The surface this binder covers is built from helices and loops, with a small contribution from a strand, and it mixes hydrophobic side chains with charges of both signs. It belongs to the UPF0251 protein Teth514_1147 from Thermoanaerobacter sp.

Target sequence: MPRPPKCRWVRSEPNVTHFKPVGVPMSMLDEVILTVEELEAIRLKDLEGLEQEECADMMKVSRPTFFRIINSARQKVADALVNGKAIRVEGGNYRVYEEEQRGHRGMRHRHGH

Starting minibinder, 74 residues long: HHEEEDEEEEEEQALERAEDRRWLNTLAARFAEAARNGIRFSPGMQNFMRRLAKRMRQMGMERAVRLVLRALYQ

The two are predicted to dock like this:
Amino acid sequence: MPRPPKCRWVRSEPNVTHFKPVGVPMSMLDEVILTVEELEAIRLKDLEGLEQEECADMMKVSRPTFFRIINSARQKVADALVNGKAIRVEGGNYRVYEEEQRGHRGMRHRHGH
Amino acid sequence: HHEEEDEEEEEEQALERAEDRRWLNTLAARFAEAARNGIRFSPGMQNFMRRLAKRMRQMGMERAVRLVLRALYQ
């Protein structure tokens, strides 16, 4: 029985979900799908500069799981840049800290910690 | 026992940083190549490029920073 993917925690829903070359119609572009957790992995590792262990902790996944996510994300970005593809941020198996924090703020147990 | 674990962890982190540096250099080259070929970047991509350049500068990657900034402000 295949192991289901663990939920990955991300800071927020992305505001911008499409990245494409300017001046090329979408109908002429192949598309790469980058999942929300893949975008978060790039943010943590490549924009914030955190090491894999801390990135994995932030996303509440194992280090090997983070490694797979970041490698997949990096390959997709490279593909899009080299081959002139659009990137669409969509899907994934994730939970948002801001939404979960709103729910957790209602939990008495965590507040009493 | 602890010293061996510390040295192994430091070596793994050094390899990780080297891989990150190689990836960032590759990305800077890709942006420079795209710009040379006349590609213009969306505002979202420009924001990503600016944040990458900041990270590259923090890592002392002066050439990569120049490549990204030239591509950004062509």

Every structure and binding change described here is a computer prediction, not a laboratory observation. Each design edits the baseline, the best binder so far, and is judged against it.

## Design 1: position 40

Is the binder worse with glutamate in place of Arg40?

Result: No, it is predicted to bind about the same. The edit reverses a charge in the loop between the binder's two helices. Neither this design nor the starting one can be placed reliably on the target, so there are no contacts to compare. The start remains the baseline.

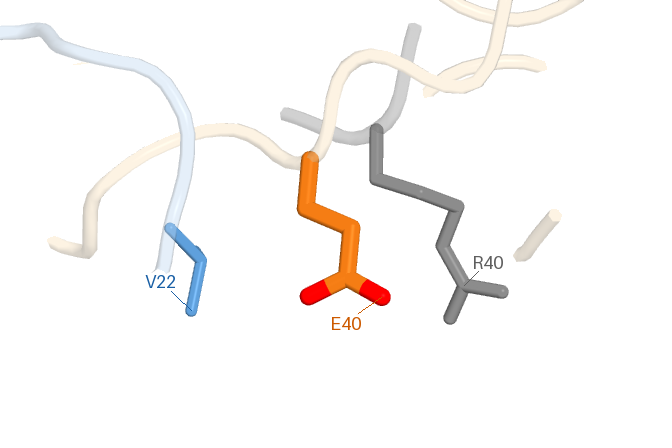
Glutamate in place of Arg40 near target Val22, with the old side chain gray, the new one orange and the target's residues blue. Throughout, dashed lines are the polar contacts of just the one model drawn; the discussion ignores those that don't recur across predictions.

## Design 2: positions 30, 51 and 52

Could valines in place of Arg30 and Arg51, plus arginine in place of Leu52, boost affinity?

Result: No, they are predicted to reduce it. The edits span both helices, and without a trustworthy pose or separate tests, none can be singled out. All are dropped.

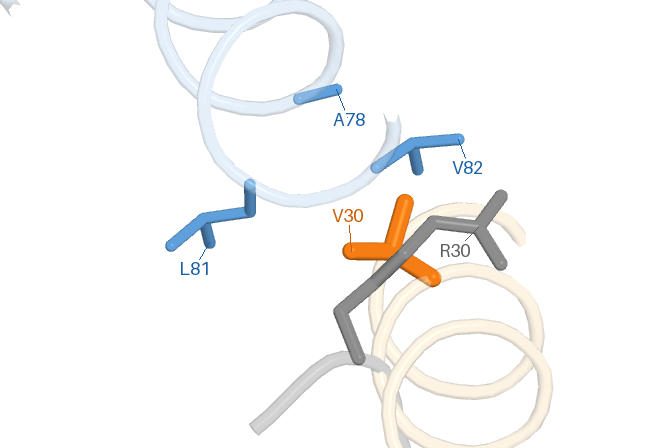
Valine in place of Arg30, with target Ala78, Leu81 and Val82.

## Design 3: position 51

Suppose isoleucine stands in place of Arg51. Does the binder become poorer?

Result: Yes, it is predicted to be poorer. The second helix trades a flexible, charged side chain for a branched hydrophobic one, but the docking is too uncertain to explain the loss. Arg51 stays.

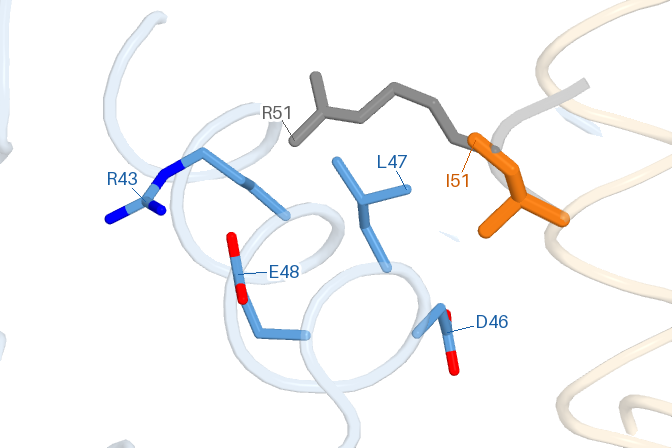
Isoleucine in place of Arg51, with target Arg43, Asp46, Leu47 and Glu48.

## Design 4: positions 30, 40 and 51

Do tryptophans in place of Arg30 and Arg40, with isoleucine in place of Arg51, make a better binder?

Result: No, the prediction is a worse one. Hydrophobic bulk in both helices and the loop yields no settled pose. The isoleucine is unfavorable alone, so the tryptophans' share is unclear. None is kept.

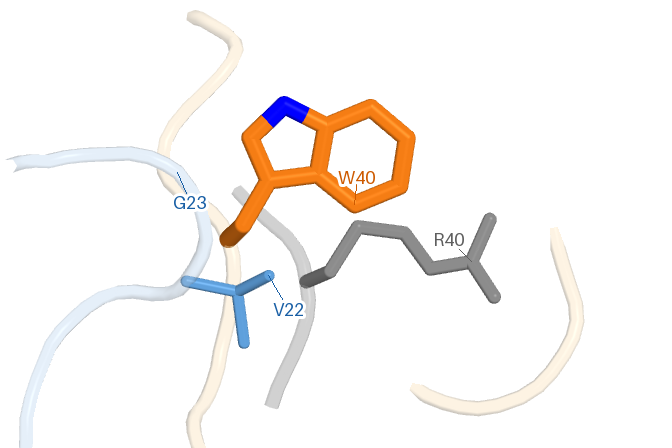
Tryptophan in place of Arg40, with target Val22 and Gly23.

## Design 5: position 8

Would a variant with glycine in place of Glu8 beat the baseline?

Result: Probably not; the two are predicted to be even. Glycine usually loosens helices, but no cost shows this early in the first helix. The pose remains uncertain and the baseline stands.

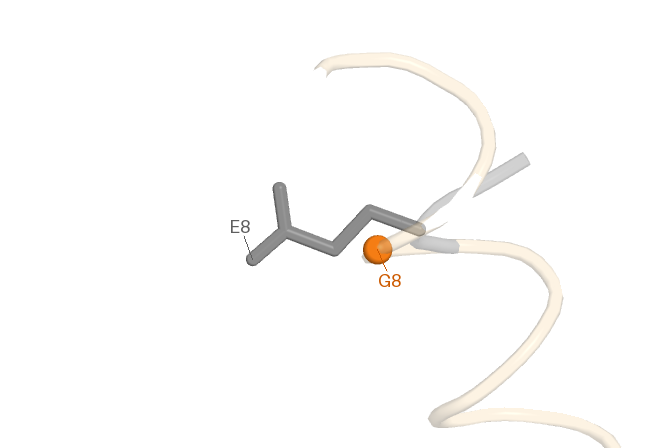
Glycine in place of Glu8, with the old binder laid onto the new pose and no target residue close enough to draw.

## Design 6: position 52

Can we put valine in place of Leu52 without losing binding?

Result: No, predicted binding drops. Valine is shorter and less suited to helices than leucine, which might matter in the second helix, though no dependable contacts support either explanation. Leu52 stays.

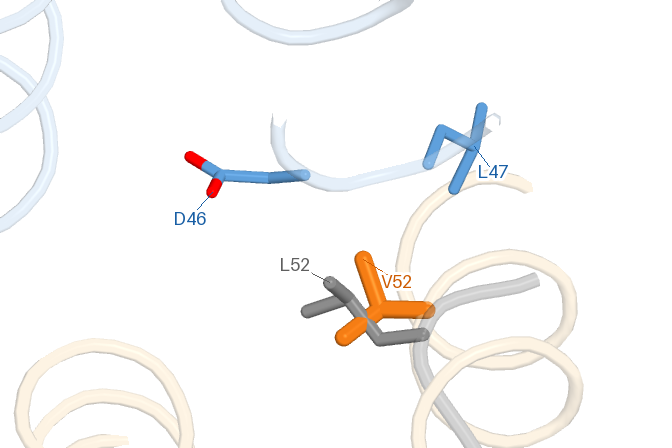
Valine in place of Leu52, with target Asp46 and Leu47.

## Design 7: position 20

Is the binder worse with tyrosine in place of Asp20?

Result: Yes, it is predicted to bind worse. A small acid on the first helix becomes a large aromatic residue. With the pose unresolved, the cause stays open, and the edit is dropped.

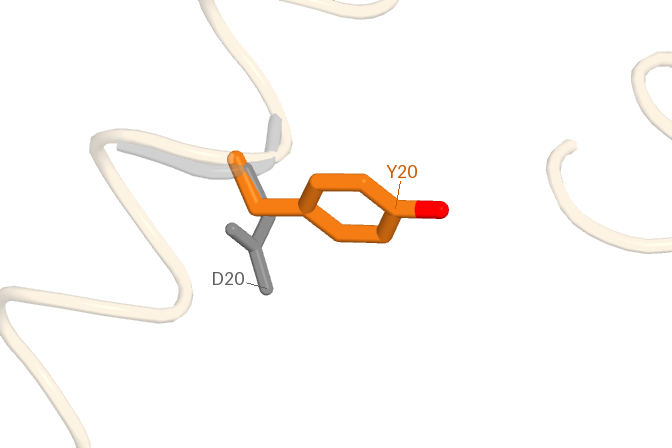
Tyrosine in place of Asp20, with the old binder overlaid on the new pose and no target residue within drawing range.

## Design 8: position 55

Could glutamine in place of Arg55 strengthen binding?

Result: No, computed binding weakens. This second-helix position remains polar but loses charge and reach; no reliable pose shows whether either matters. Arg55 stays.

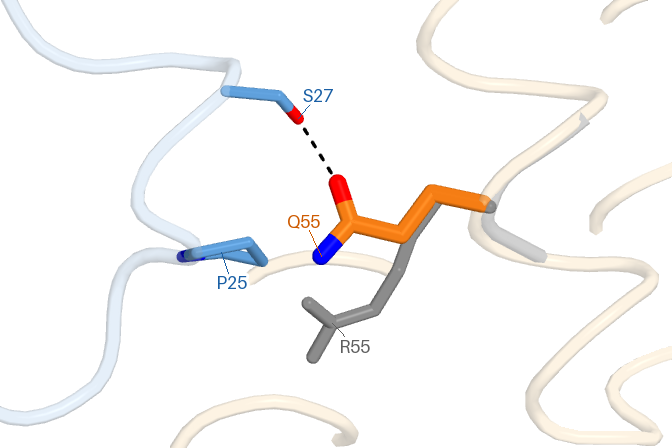
Glutamine in place of Arg55, with target Pro25 and Ser27 and the old binder laid onto the new pose.

## Design 9: positions 16, 48 and 51

Suppose we have threonine in place of Glu16, tyrosine in place of Phe48 and methionine in place of Arg51. Is the binder poorer?

Result: Yes, the prediction is poorer binding. One edit lies in the first helix and two in the second, and the uncertain docking cannot separate their effects. None carries forward.

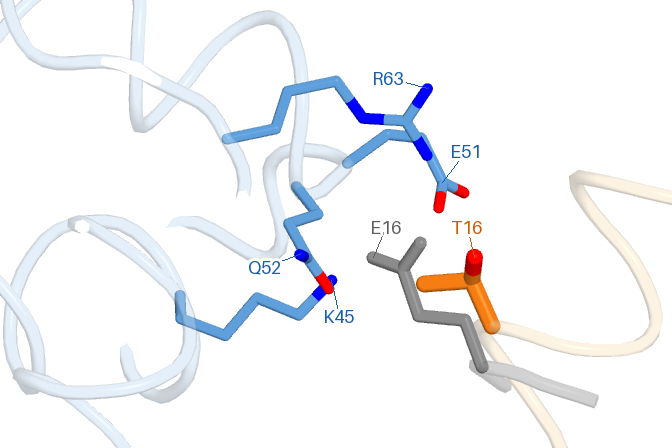
Threonine in place of Glu16, with target Lys45, Glu51, Gln52 and Arg63.

## Design 10: position 31

Does tyrosine in place of Phe31 make a better binder?

Result: No, it is modelled as a worse one. The edit adds only a hydroxyl to a ring on the first helix. The extra size or polarity may be unwelcome, but there is no firm pose to check. The start is still the baseline.

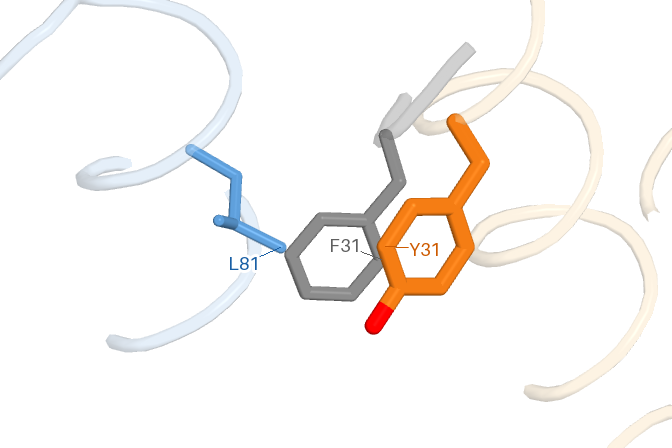
Tyrosine in place of Phe31, with target Leu81.

## Design 11: position 44

If we build the binder with proline in place of Gly44, does it beat the baseline?

Result: Most likely yes, and by a large predicted margin. The binder now takes a well-defined pose, with Pro44, at the beginning of the second helix, resting against target Val16 and Phe19.

Glycine is flexible and has no side chain to bury. Proline restricts the backbone, fits well at the start of a helix and offers a nonpolar ring. It plausibly both steadies the binder and covers this hydrophobic piece of target loop. This design becomes the baseline.

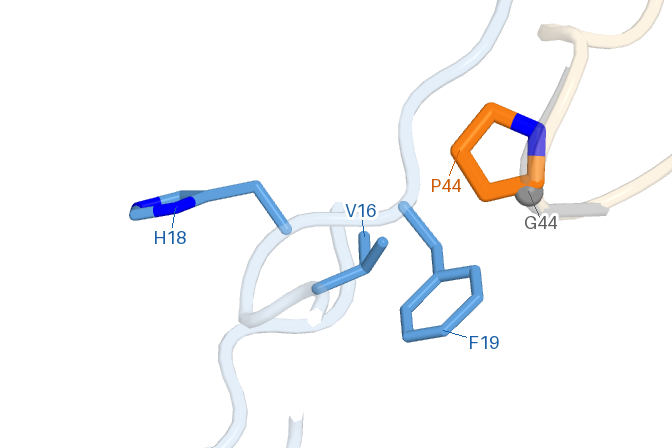
Proline in place of Gly44, with target Val16, His18 and Phe19.

## Design 12: position 31

Can we use tryptophan in place of Phe31 without worrying about binding?

Result: No, predicted binding falls sharply. Phe31 lies against target Leu81 in the baseline, and with tryptophan the defined pose disappears. Since tyrosine also fares worse, on the earlier baseline, the position may have little room for anything larger than phenylalanine. Phe31 stays.

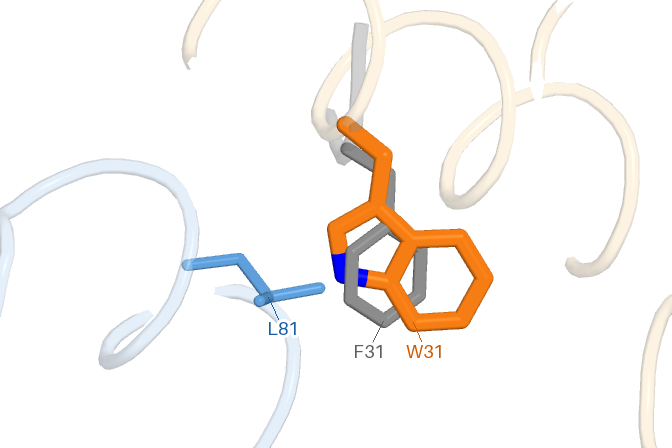
Tryptophan in place of Phe31, with target Leu81.

## Design 13: position 48

Is the binder worse with leucine in place of Phe48?

Result: Yes, it is predicted to be far worse. Phe48 nestles against target Ile42 and Leu47, whereas the leucine variant cannot be placed reliably. Leucine is hydrophobic too, which suggests that the ring's size and flat shape matter. Phe48 stays.

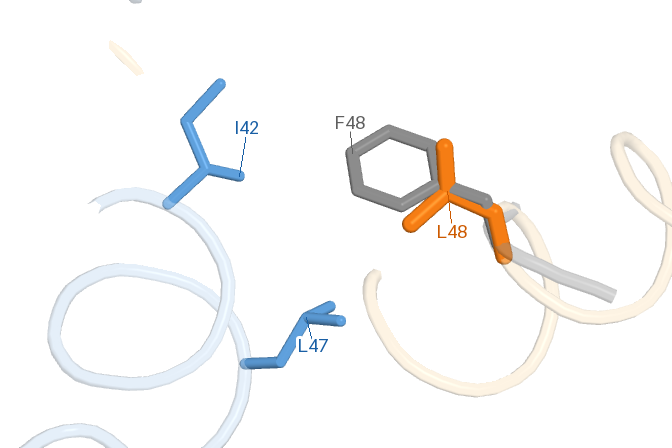
Leucine in place of Phe48, with target Ile42 and Leu47.

## Design 14: positions 4, 33 and 42

Could asparagine in place of Glu4, phenylalanine in place of Glu33 and aspartate in place of Ser42 boost affinity?

Result: Yes, the predicted boost is large. Position 4, early in the first helix, has no lasting target contact before or after. Farther along that helix, Glu33 has none either, but Phe33 reaches target Val82, a natural partner for a nonpolar ring.

In the loop, Ser42 only grazes target Lys20 and Val22. Asp42 sits against target Phe19 and Lys20 and hydrogen-bonds to the Lys20 backbone, a role that suits a short carboxylate. The binder's unchanged Leu24 also gains contact with target Asp46.

Positions 33 and 42 look like the main contributors, but no design isolates them. All three edits enter the baseline.

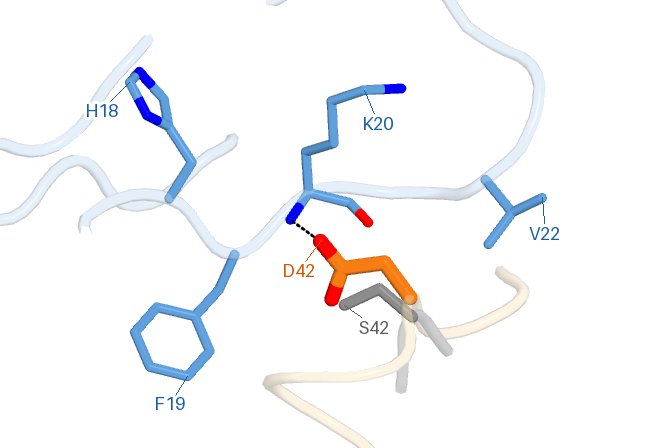
Aspartate in place of Ser42, with target His18, Phe19, Lys20 and Val22.

## Design 15: position 40

Suppose valine stands in place of Arg40. Does the binder become poorer?

Result: No, it is predicted to be slightly better. Both residues lean on target Val22 and share a backbone-to-backbone hydrogen bond with it, so the contacts do not explain the gain. Valine's liking for an extended backbone may support that pairing. A mainly backbone role would also fit glutamate's neutral showing earlier. Val40 joins the baseline.

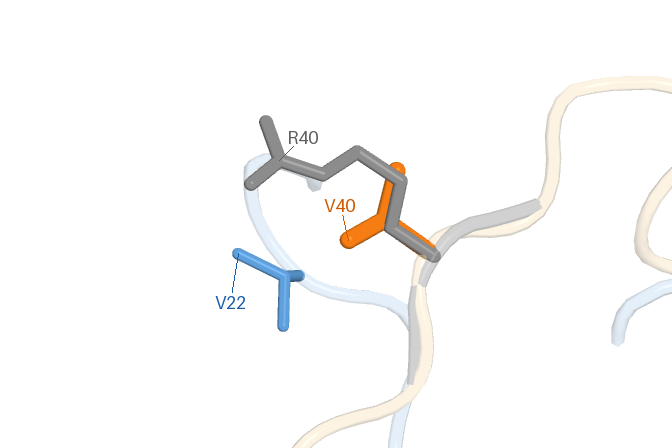
Valine in place of Arg40, with target Val22.

## Design 16: position 2

Does asparagine in place of His2 make a better binder?

Result: No, predicted binding is about the same. Neither residue, at the tip of the first helix, holds a contact with the target. Elsewhere, binder Arg51 gains a salt bridge to target Glu48, while binder Glu12 loses its bridge to target Arg63 and binder Glu16 stops packing against target Lys45. These distant shifts may offset one another. His2 stays.

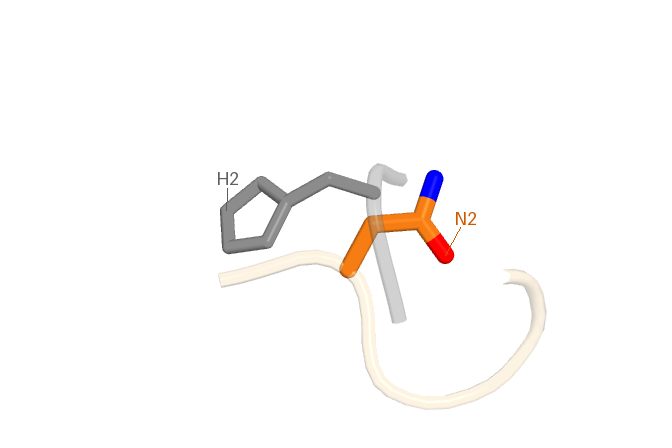
Asparagine in place of His2, with the old binder laid onto the new pose and no target residue near enough to show.

## What this target wants

The best binder is design 15, predicted to bind far better than the start, with a confidently modelled interface. It carries Asn4, Phe33, Val40, Asp42 and Pro44.

Final sequence: HHENEDEEEEEEQALERAEDRRWLNTLAARFAFAARNGIVFDPPMQNFMRRLAKRMRQMGMERAVRLVLRALYQ

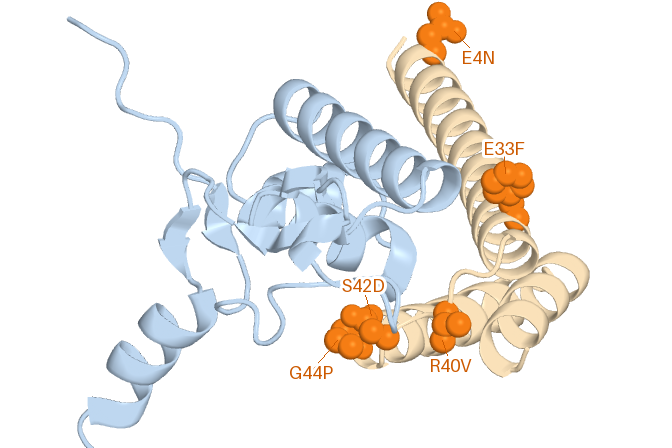
The whole final complex, with the target pale blue, the binder pale orange and the side chains that differ from the start as orange spheres.

The predictions favor a close fit along the target loop from Val16 to Val22. Proline at binder position 44 is the clearest single gain. Around it, binder Met45 meets target Phe19 and binder Ile39 meets target Pro21, while Asp42 and the backbone of Val40 hydrogen-bond to the target's main chain.

On the target's helices, they favor hydrophobic side chains of the appropriate shape: phenylalanine at 31 against target Leu81, phenylalanine at 48 against target Ile42 and Leu47, and possibly phenylalanine at 33 against target Val82. Binder Arg51, Leu52 and Arg55 also gather around target Leu47, and binder Trp23 lies on target Arg74 and Ala78 while hydrogen-bonding to Asp46.

Complementary charges line the first helix in the final model. Binder Glu12 pairs with target Arg63, Glu16 with target Lys45, Arg17 with target Glu51, and Asp20 with target Lys45 and Arg74. Of these, only Asp20 is edited on its own.

The predictions argue most strongly against tryptophan at 31 and leucine at 48. Tyrosine at 20 or 31, isoleucine at 51, valine at 52 and glutamine at 55 are also disfavored, though those comparisons come from designs without a reliable pose. The single edits at positions 2 and 8 make little predicted difference.